Side-chain substitutions in a minibinder for chorismate mutase

The target was chorismate mutase, with this sequence: MTATKLPADCETKDDVRAEIDRIDHALIELFAERHAYVTRMAEIKTDPHEAYVPARIEAIVAKVRERALALDLDEDQAELLWRTLIDWNINYEKGIITARTRKK

The starting binder had this sequence: GLTPAERRRMRRGRRSIEINLTRGARAYREMAAQHGSTPELREDFLETPRPALRVARLTGVPPEEAFELADELLEGDPELQRLVRRAYEAFVA

Predicted complex (target, then binder):
Amino acid sequence: MTATKLPADCETKDDVRAEIDRIDHALIELFAERHAYVTRMAEIKTDPHEAYVPARIEAIVAKVRERALALDLDEDQAELLWRTLIDWNINYEKGIITARTRKK
Amino acid sequence: GLTPAERRRMRRGRRSIEINLTRGARAYREMAAQHGSTPELREDFLETPRPALRVARLTGVPPEEAFELADELLEGDPELQRLVRRAYEAFVA
Repeated sequence: MTATKLPADCETKDDVRAEIDRIDHALIELFAERHAYVTRMAEIKTDPHEAYVPARIEAIVAKVRERALALDLDEDQAELLWRTLIDWNINYEKGIITARTRKK
Repeated sequence: GLTPAERRRMRRGRRSIEINLTRGARAYREMAAQHGSTPELREDFLETPRPALRVARLTGVPPEEAFELADELLEGDPELQRLVRRAYEAFVA
């Protein structure tokens, strides 16, 4: 196991790939944790229409774009990623709520 | 004046402010028309101009540009306009 190298200290493609792989593993763990809260939200909601809240989606995107600008990350890229994630979450929540409310 | 880098950062800021406020205002109006303008809906909306004001500060755009655009987009909703003005005044204080 090698110590973390800063971007400026990476000298080979393998150096960079190792750090990106490390970061990707951490990101997946965070997404899994986030997913557990999305699941819990779907359990609390009682109507599939509650999964789609446009005003809250736009607030989330505004925060994500602002954080991207603060970190010098492309704000359009950040929005694309988060809209994709949110859209998946909405469909997932609708599926759970709908399945739970069907008894026939 | 401004360096090319500073102008580019301001353009990114202005674009992001316009995108967020325009889409946020549209989403708010659609929900208000369908479900009524509730305190919860107005609080949800306020989380759109707050980041926009922060983007203005981060990028060198005068914060009043973000406020003026939000105020214009909310024409016809004086209660929400007052809440946004209050948020702007707190931001610049």

All structures and outcomes here were computed, so each comparison rests on how a predicted interface scored and not on a measured affinity.

The first step was R15S+L41I. In the binder's first helix, Arg15 formed a salt bridge with target Asp76 and lay near the like charge of target Arg65; in its second helix, Leu41 only grazed target Ala55. The variant scored far below the starting design and was dropped. It could not be placed reliably on the target. Losing the salt bridge may have outweighed any relief from repulsion, although neither substitution was tested alone.

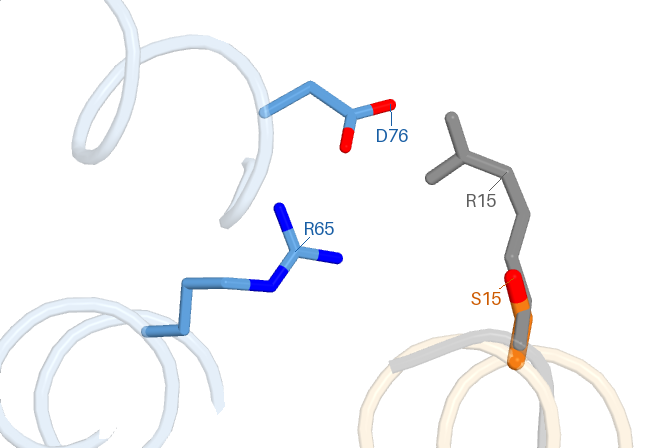
R15S beside target Arg65 and Asp76, with the old side chain gray, the new one orange and target residues blue. Each close-up shows one of several predicted models, with close polar atoms joined by dashes; the text goes by what most predictions agree on, which may be fewer bonds.

M31Y replaced a first-helix methionine that rested against target Val53, Pro54 and Ala55. It scored below the starting design and was set aside. No dependable binding arrangement emerged, but this small nonpolar patch probably accommodates a flexible chain more easily than a rigid ring.

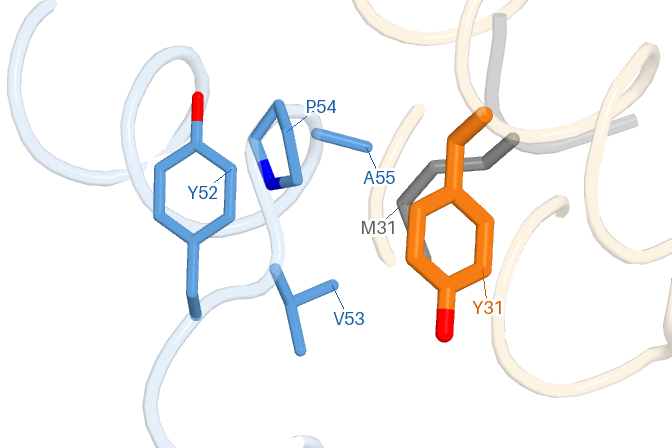
M31Y with target Tyr52, Val53, Pro54 and Ala55.

E47N+R54N altered the second helix, where Glu47 packed against target Lys63 and Arg54 against target Glu66, each forming a salt bridge. The pair scored far below the starting design, which was retained. The binder's placement became uncertain. Asparagine is short and neutral, so the likely cost was lost charge pairing at one or both positions.

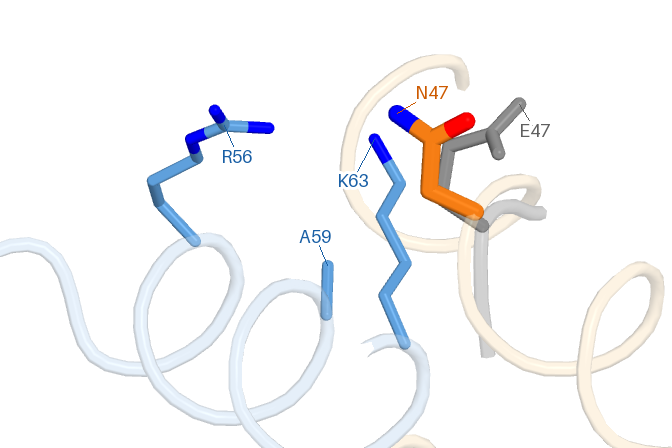
E47N with target Arg56, Ala59 and Lys63.

The next step, E40A+P51A, also lay in the second helix. Binder Glu40 had no lasting contact with the target, whereas Pro51 touched target Ala62, Lys63 and Glu66. This variant scored above the starting design and became the best design so far. The new Ala51 kept target Ala62 and Lys63 as neighbors, and Ala40 remained out of contact. Binder Asp44 gained packing against target Arg56 and binder Leu58 against target Leu69, while binder Glu47 parted from target Lys63. Alanine suits a helix better than proline and may have let this one settle, though a contribution from E40A cannot be excluded.

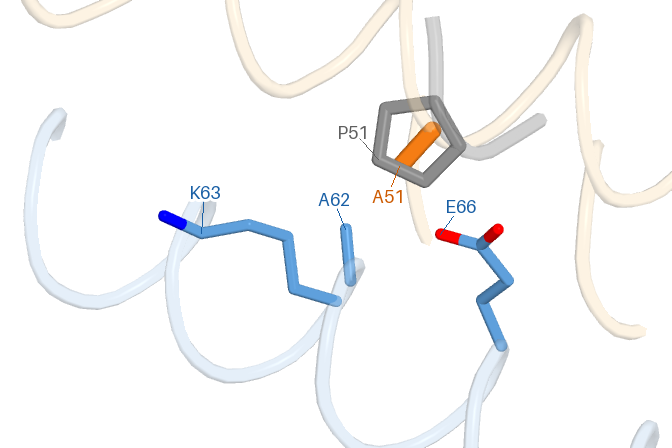
P51A with target Ala62, Lys63 and Glu66.

R23M+R54K changed both helices. Binder Arg23 lay against target Glu58 and paired with target Glu79, close to the like charge of target Arg83, while binder Arg54 paired with target Glu66. Scoring far below the best design so far, the variant was discarded. Its contacts could not be assigned with confidence. Methionine removed a charge and lysine offered a shorter reach than arginine, and either might have been responsible.

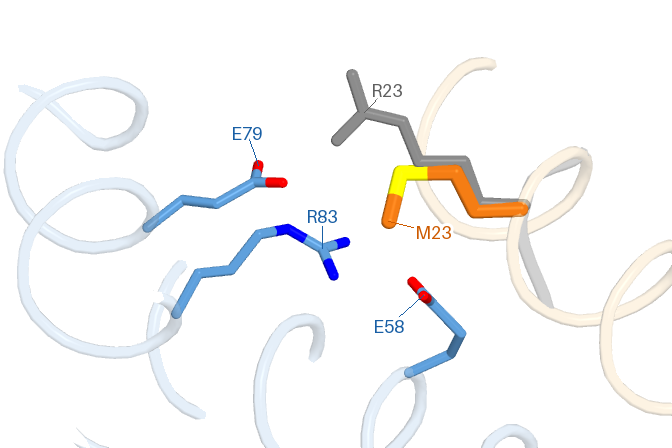
R23M, overlaid on the earlier design's pose, with target Glu58, Glu79 and Arg83.

M31H+A51L replaced the methionine on target Val53, Pro54 and Ala55, along with the alanine facing target Ala62 and Lys63. The result scored far below the best design so far and was not kept. The prediction settled on no clear complex. Histidine may be too polar for its patch, and leucine too large for the space between the helices.

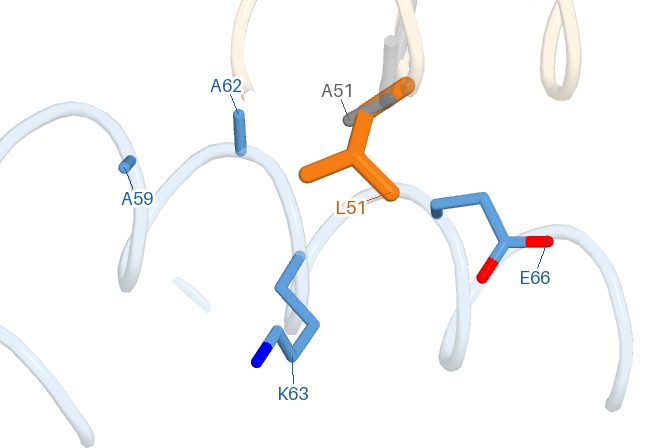
A51L with target Ala59, Ala62, Lys63 and Glu66.

In S16G+A51I, the first-helix serine had been hydrogen-bonded to target Arg65, and the alanine had touched target Ala62 and Lys63. This combination scored far below the best design so far and was abandoned. Binder Gly16 made no stable contact, and binder Asp44 stopped packing against target Arg56. Binder Ile51 additionally reached target Glu66, and binder Thr59 met target Leu69, showing that new contacts need not mean a better design. The missing hydrogen bond, glycine's flexibility or bulk at position 51 could each have contributed.

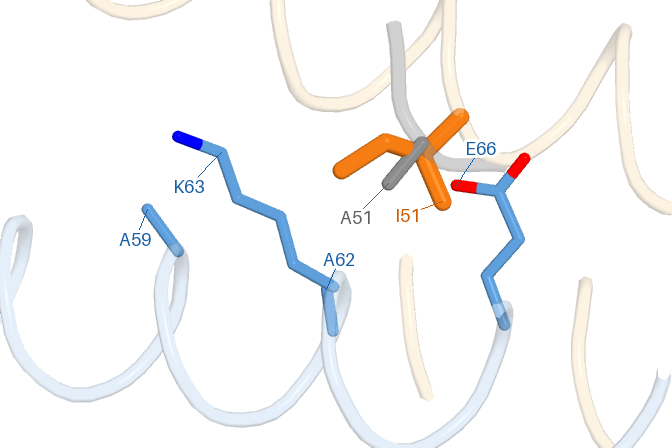
A51I with target Ala59, Ala62, Lys63 and Glu66.

N20M exchanged a first-helix asparagine that sat against target Ala62. It scored above the best design so far and took its place. Binder Met20 still touched target Ala62, now joined by binder Thr48. Binder Ile19 met target Arg65, and binder Glu47 recovered its salt bridge to target Lys63, although binder Ala51 and Leu58 slipped from target Lys63 and Leu69, respectively. A nonpolar side chain probably covers the target alanine's methyl group better than an amide, which is costly to bury without hydrogen-bond partners.

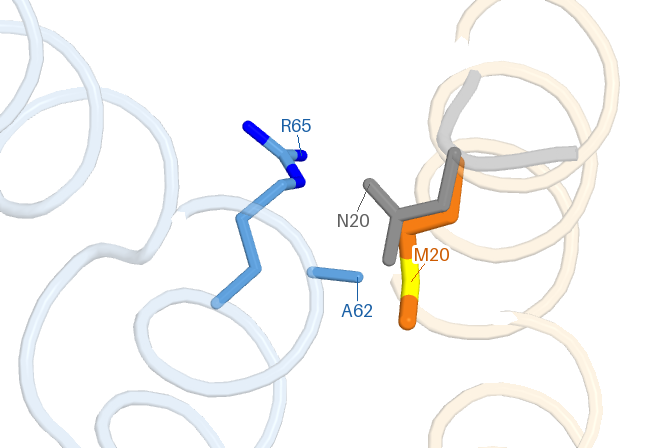
N20M with target Ala62 and Arg65.

G1S+P49L involved the binder's amino terminus and a second-helix proline, neither in steady contact with the target. The variant scored above the best design so far, and both substitutions were carried forward. Neither new residue engaged the target, so their own contacts do not explain the result. Elsewhere, binder Arg12 gained packing against target Glu75 and a hydrogen bond to the backbone of target Leu73, and binder Met20 reached target Arg65. Removing the proline may have steadied the helix, but that effect was not isolated.

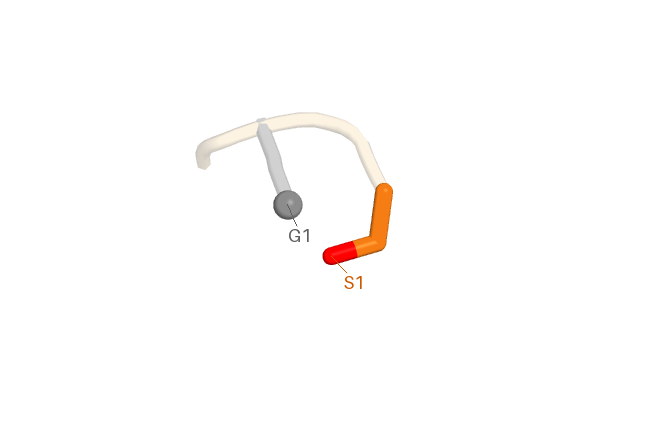
G1S, with no target residue near enough to be drawn.

E47L+R54M followed. Binder Glu47 now formed salt bridges with target Arg56 and Lys63, and binder Arg54 still paired with target Glu66. The step scored far below the best design so far and was rejected. No trustworthy placement was found. As with the asparagines tried here, both charges were gone, which suggests that nonpolar packing could not stand in for charge pairing.

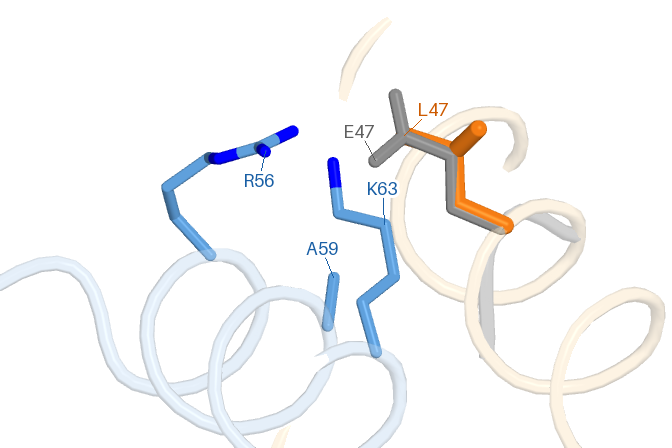
E47L, overlaid on the earlier design's pose, with target Arg56, Ala59 and Lys63.

M31L+D44N acted at one end of the interface. Binder Met31 covered target Val53, Pro54 and Ala55, while binder Asp44 touched target Ala55 and formed a salt bridge with target Arg56. This design scored far below the best design so far and went no further. Binder Leu31 missed target Val53, binder Asn44 kept its packing without the salt bridge, and binder Arg12 no longer packed against target Glu75. Reach, charge or both seem to have mattered.

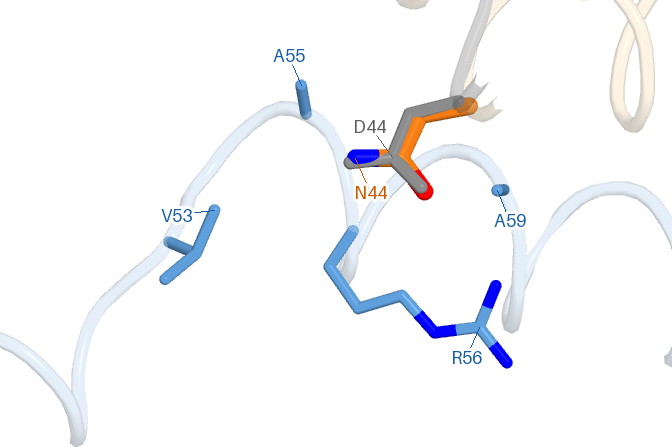
D44N with target Val53, Ala55, Arg56 and Ala59.

M20I replaced the methionine lying against target Ala62 and Arg65. It scored about level with the best design so far, and methionine was retained. Isoleucine touched the same residues, suggesting that nonpolar character counted for more here than exact shape.

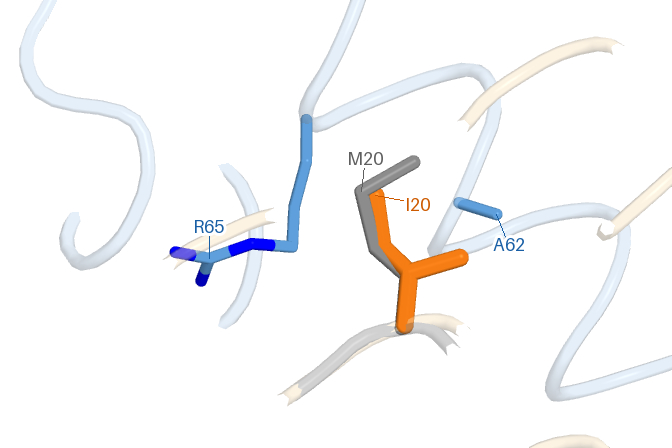
M20I with target Ala62 and Arg65.

A27M+L58Y changed a first-helix alanine on target Pro54 and Ala55 and a second-helix leucine on target Glu66 and Ala70. The pair scored below the best design so far and was dropped. Binder Met27 extended to target Glu58, while target Glu66 gained a hydrogen bond from binder Tyr58 and packing from binder Ala51. However, binder Arg12 lost its hydrogen bond to target Leu73 and its packing against target Glu75. The larger side chains may have shifted the binder.

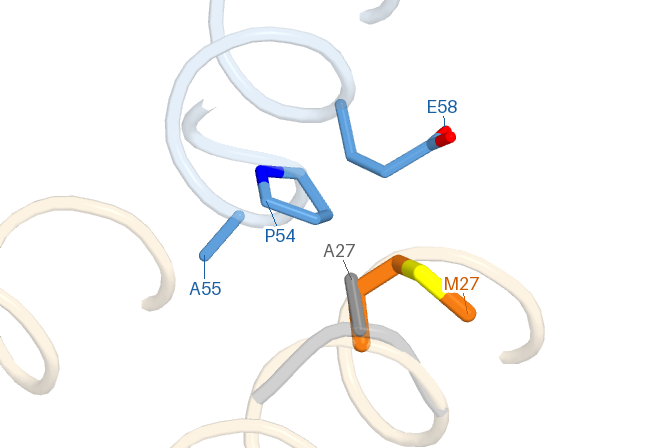
A27M with target Pro54, Ala55 and Glu58.

L58F altered only the leucine touching target Glu66 and Ala70. It scored below the best design so far, so leucine stayed. The ring lay against target Leu69 and Ala70, leaving Glu66. Binder Arg12 lost the same contacts as in the preceding step, and binder Met20 left target Arg65. A changed shape at this edge apparently disturbed the fit of the first helix.

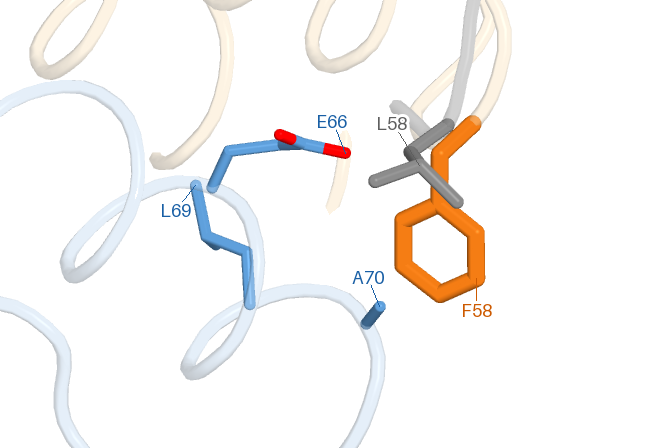
L58F with target Glu66, Leu69 and Ala70.

E47Y exchanged the glutamate that bridged target Arg56 and Lys63. The variant scored below the best design so far and was not adopted. Tyrosine merely brushed target Ala59, and binder Arg12 again loosened at target Leu73 and Glu75. This single substitution supports the inference that position 47 benefits from a negative charge.

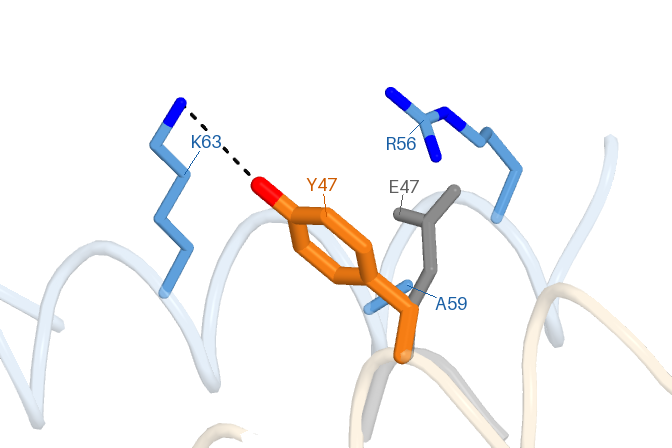
E47Y with target Arg56, Ala59 and Lys63.

R12Y changed the first-helix arginine that packed against target Leu69 and Glu75, paired with target Asp72 and Glu75, and hydrogen-bonded to the backbone of target Leu73. It scored far below the best design so far and was discarded. The modelled complex was too uncertain to interpret, but neutral tyrosine presumably could not complement this acidic region.

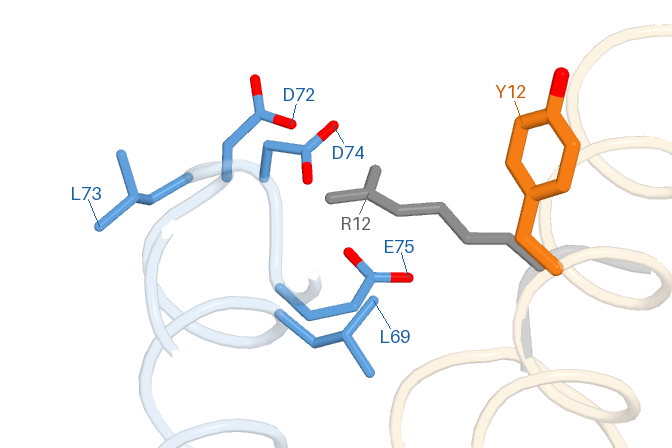
R12Y, overlaid on the earlier design's pose, with target Leu69, Asp72, Leu73, Asp74 and Glu75.

A27G+L58I replaced the alanine against target Pro54 and Ala55 and the leucine against target Glu66 and Ala70. This step scored below the best design so far and was not carried forward. Binder Gly27 only skimmed its neighbors, whereas Ile58 kept leucine's partners. Binder Glu30 met target Pro54, but binder Met31 left target Ala55, and binder Arg12 lost its backbone hydrogen bond and its packing against target Glu75. The missing methyl group or isoleucine's different branching may have unsettled the fit.

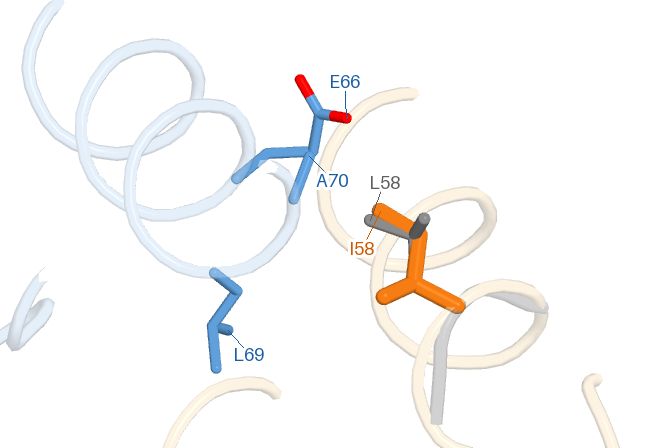
L58I with target Glu66, Leu69 and Ala70.

The best design overall carried G1S+N20M+E40A+P49L+P51A and scored far above the starting design, with a confidently predicted interface. Its sequence was: SLTPAERRRMRRGRRSIEIMLTRGARAYREMAAQHGSTPALREDFLETLRAALRVARLTGVPPEEAFELADELLEGDPELQRLVRRAYEAFVA

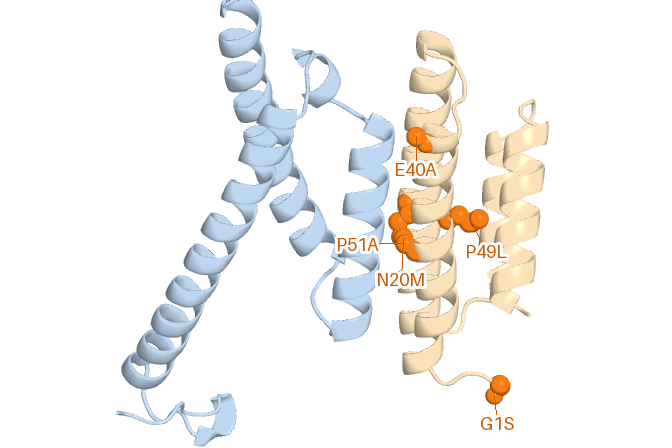
The final complex, with the target pale blue, the binder pale orange and side chains that differ from the start as orange spheres.

The predictions favored a binder that matched the target's charges around a nonpolar center. Single substitutions supported binder Arg12 beside target Asp72 and Glu75, and binder Glu47 between target Arg56 and Lys63. Paired substitutions suggested, less directly, keeping binder Arg15, Arg23, Asp44 and Arg54 opposite target Asp76, Glu79, Arg56 and Glu66, respectively, and binder Ser16 beside target Arg65.

For packing, they favored methionine or isoleucine at binder position 20 over target Ala62, methionine at 31 on target Val53 to Ala55, and leucine at 58 against target Ala70. Alanine at binder positions 27 and 51 and the removal of prolines at 49 and 51 also appeared favorable, though only paired substitutions tested them. The changes to avoid, by these predictions, were neutralizing the salt bridges, placing aromatic rings at 31 or 58 and, more tentatively, introducing glycine on the contact face or bulk at 27 or 51.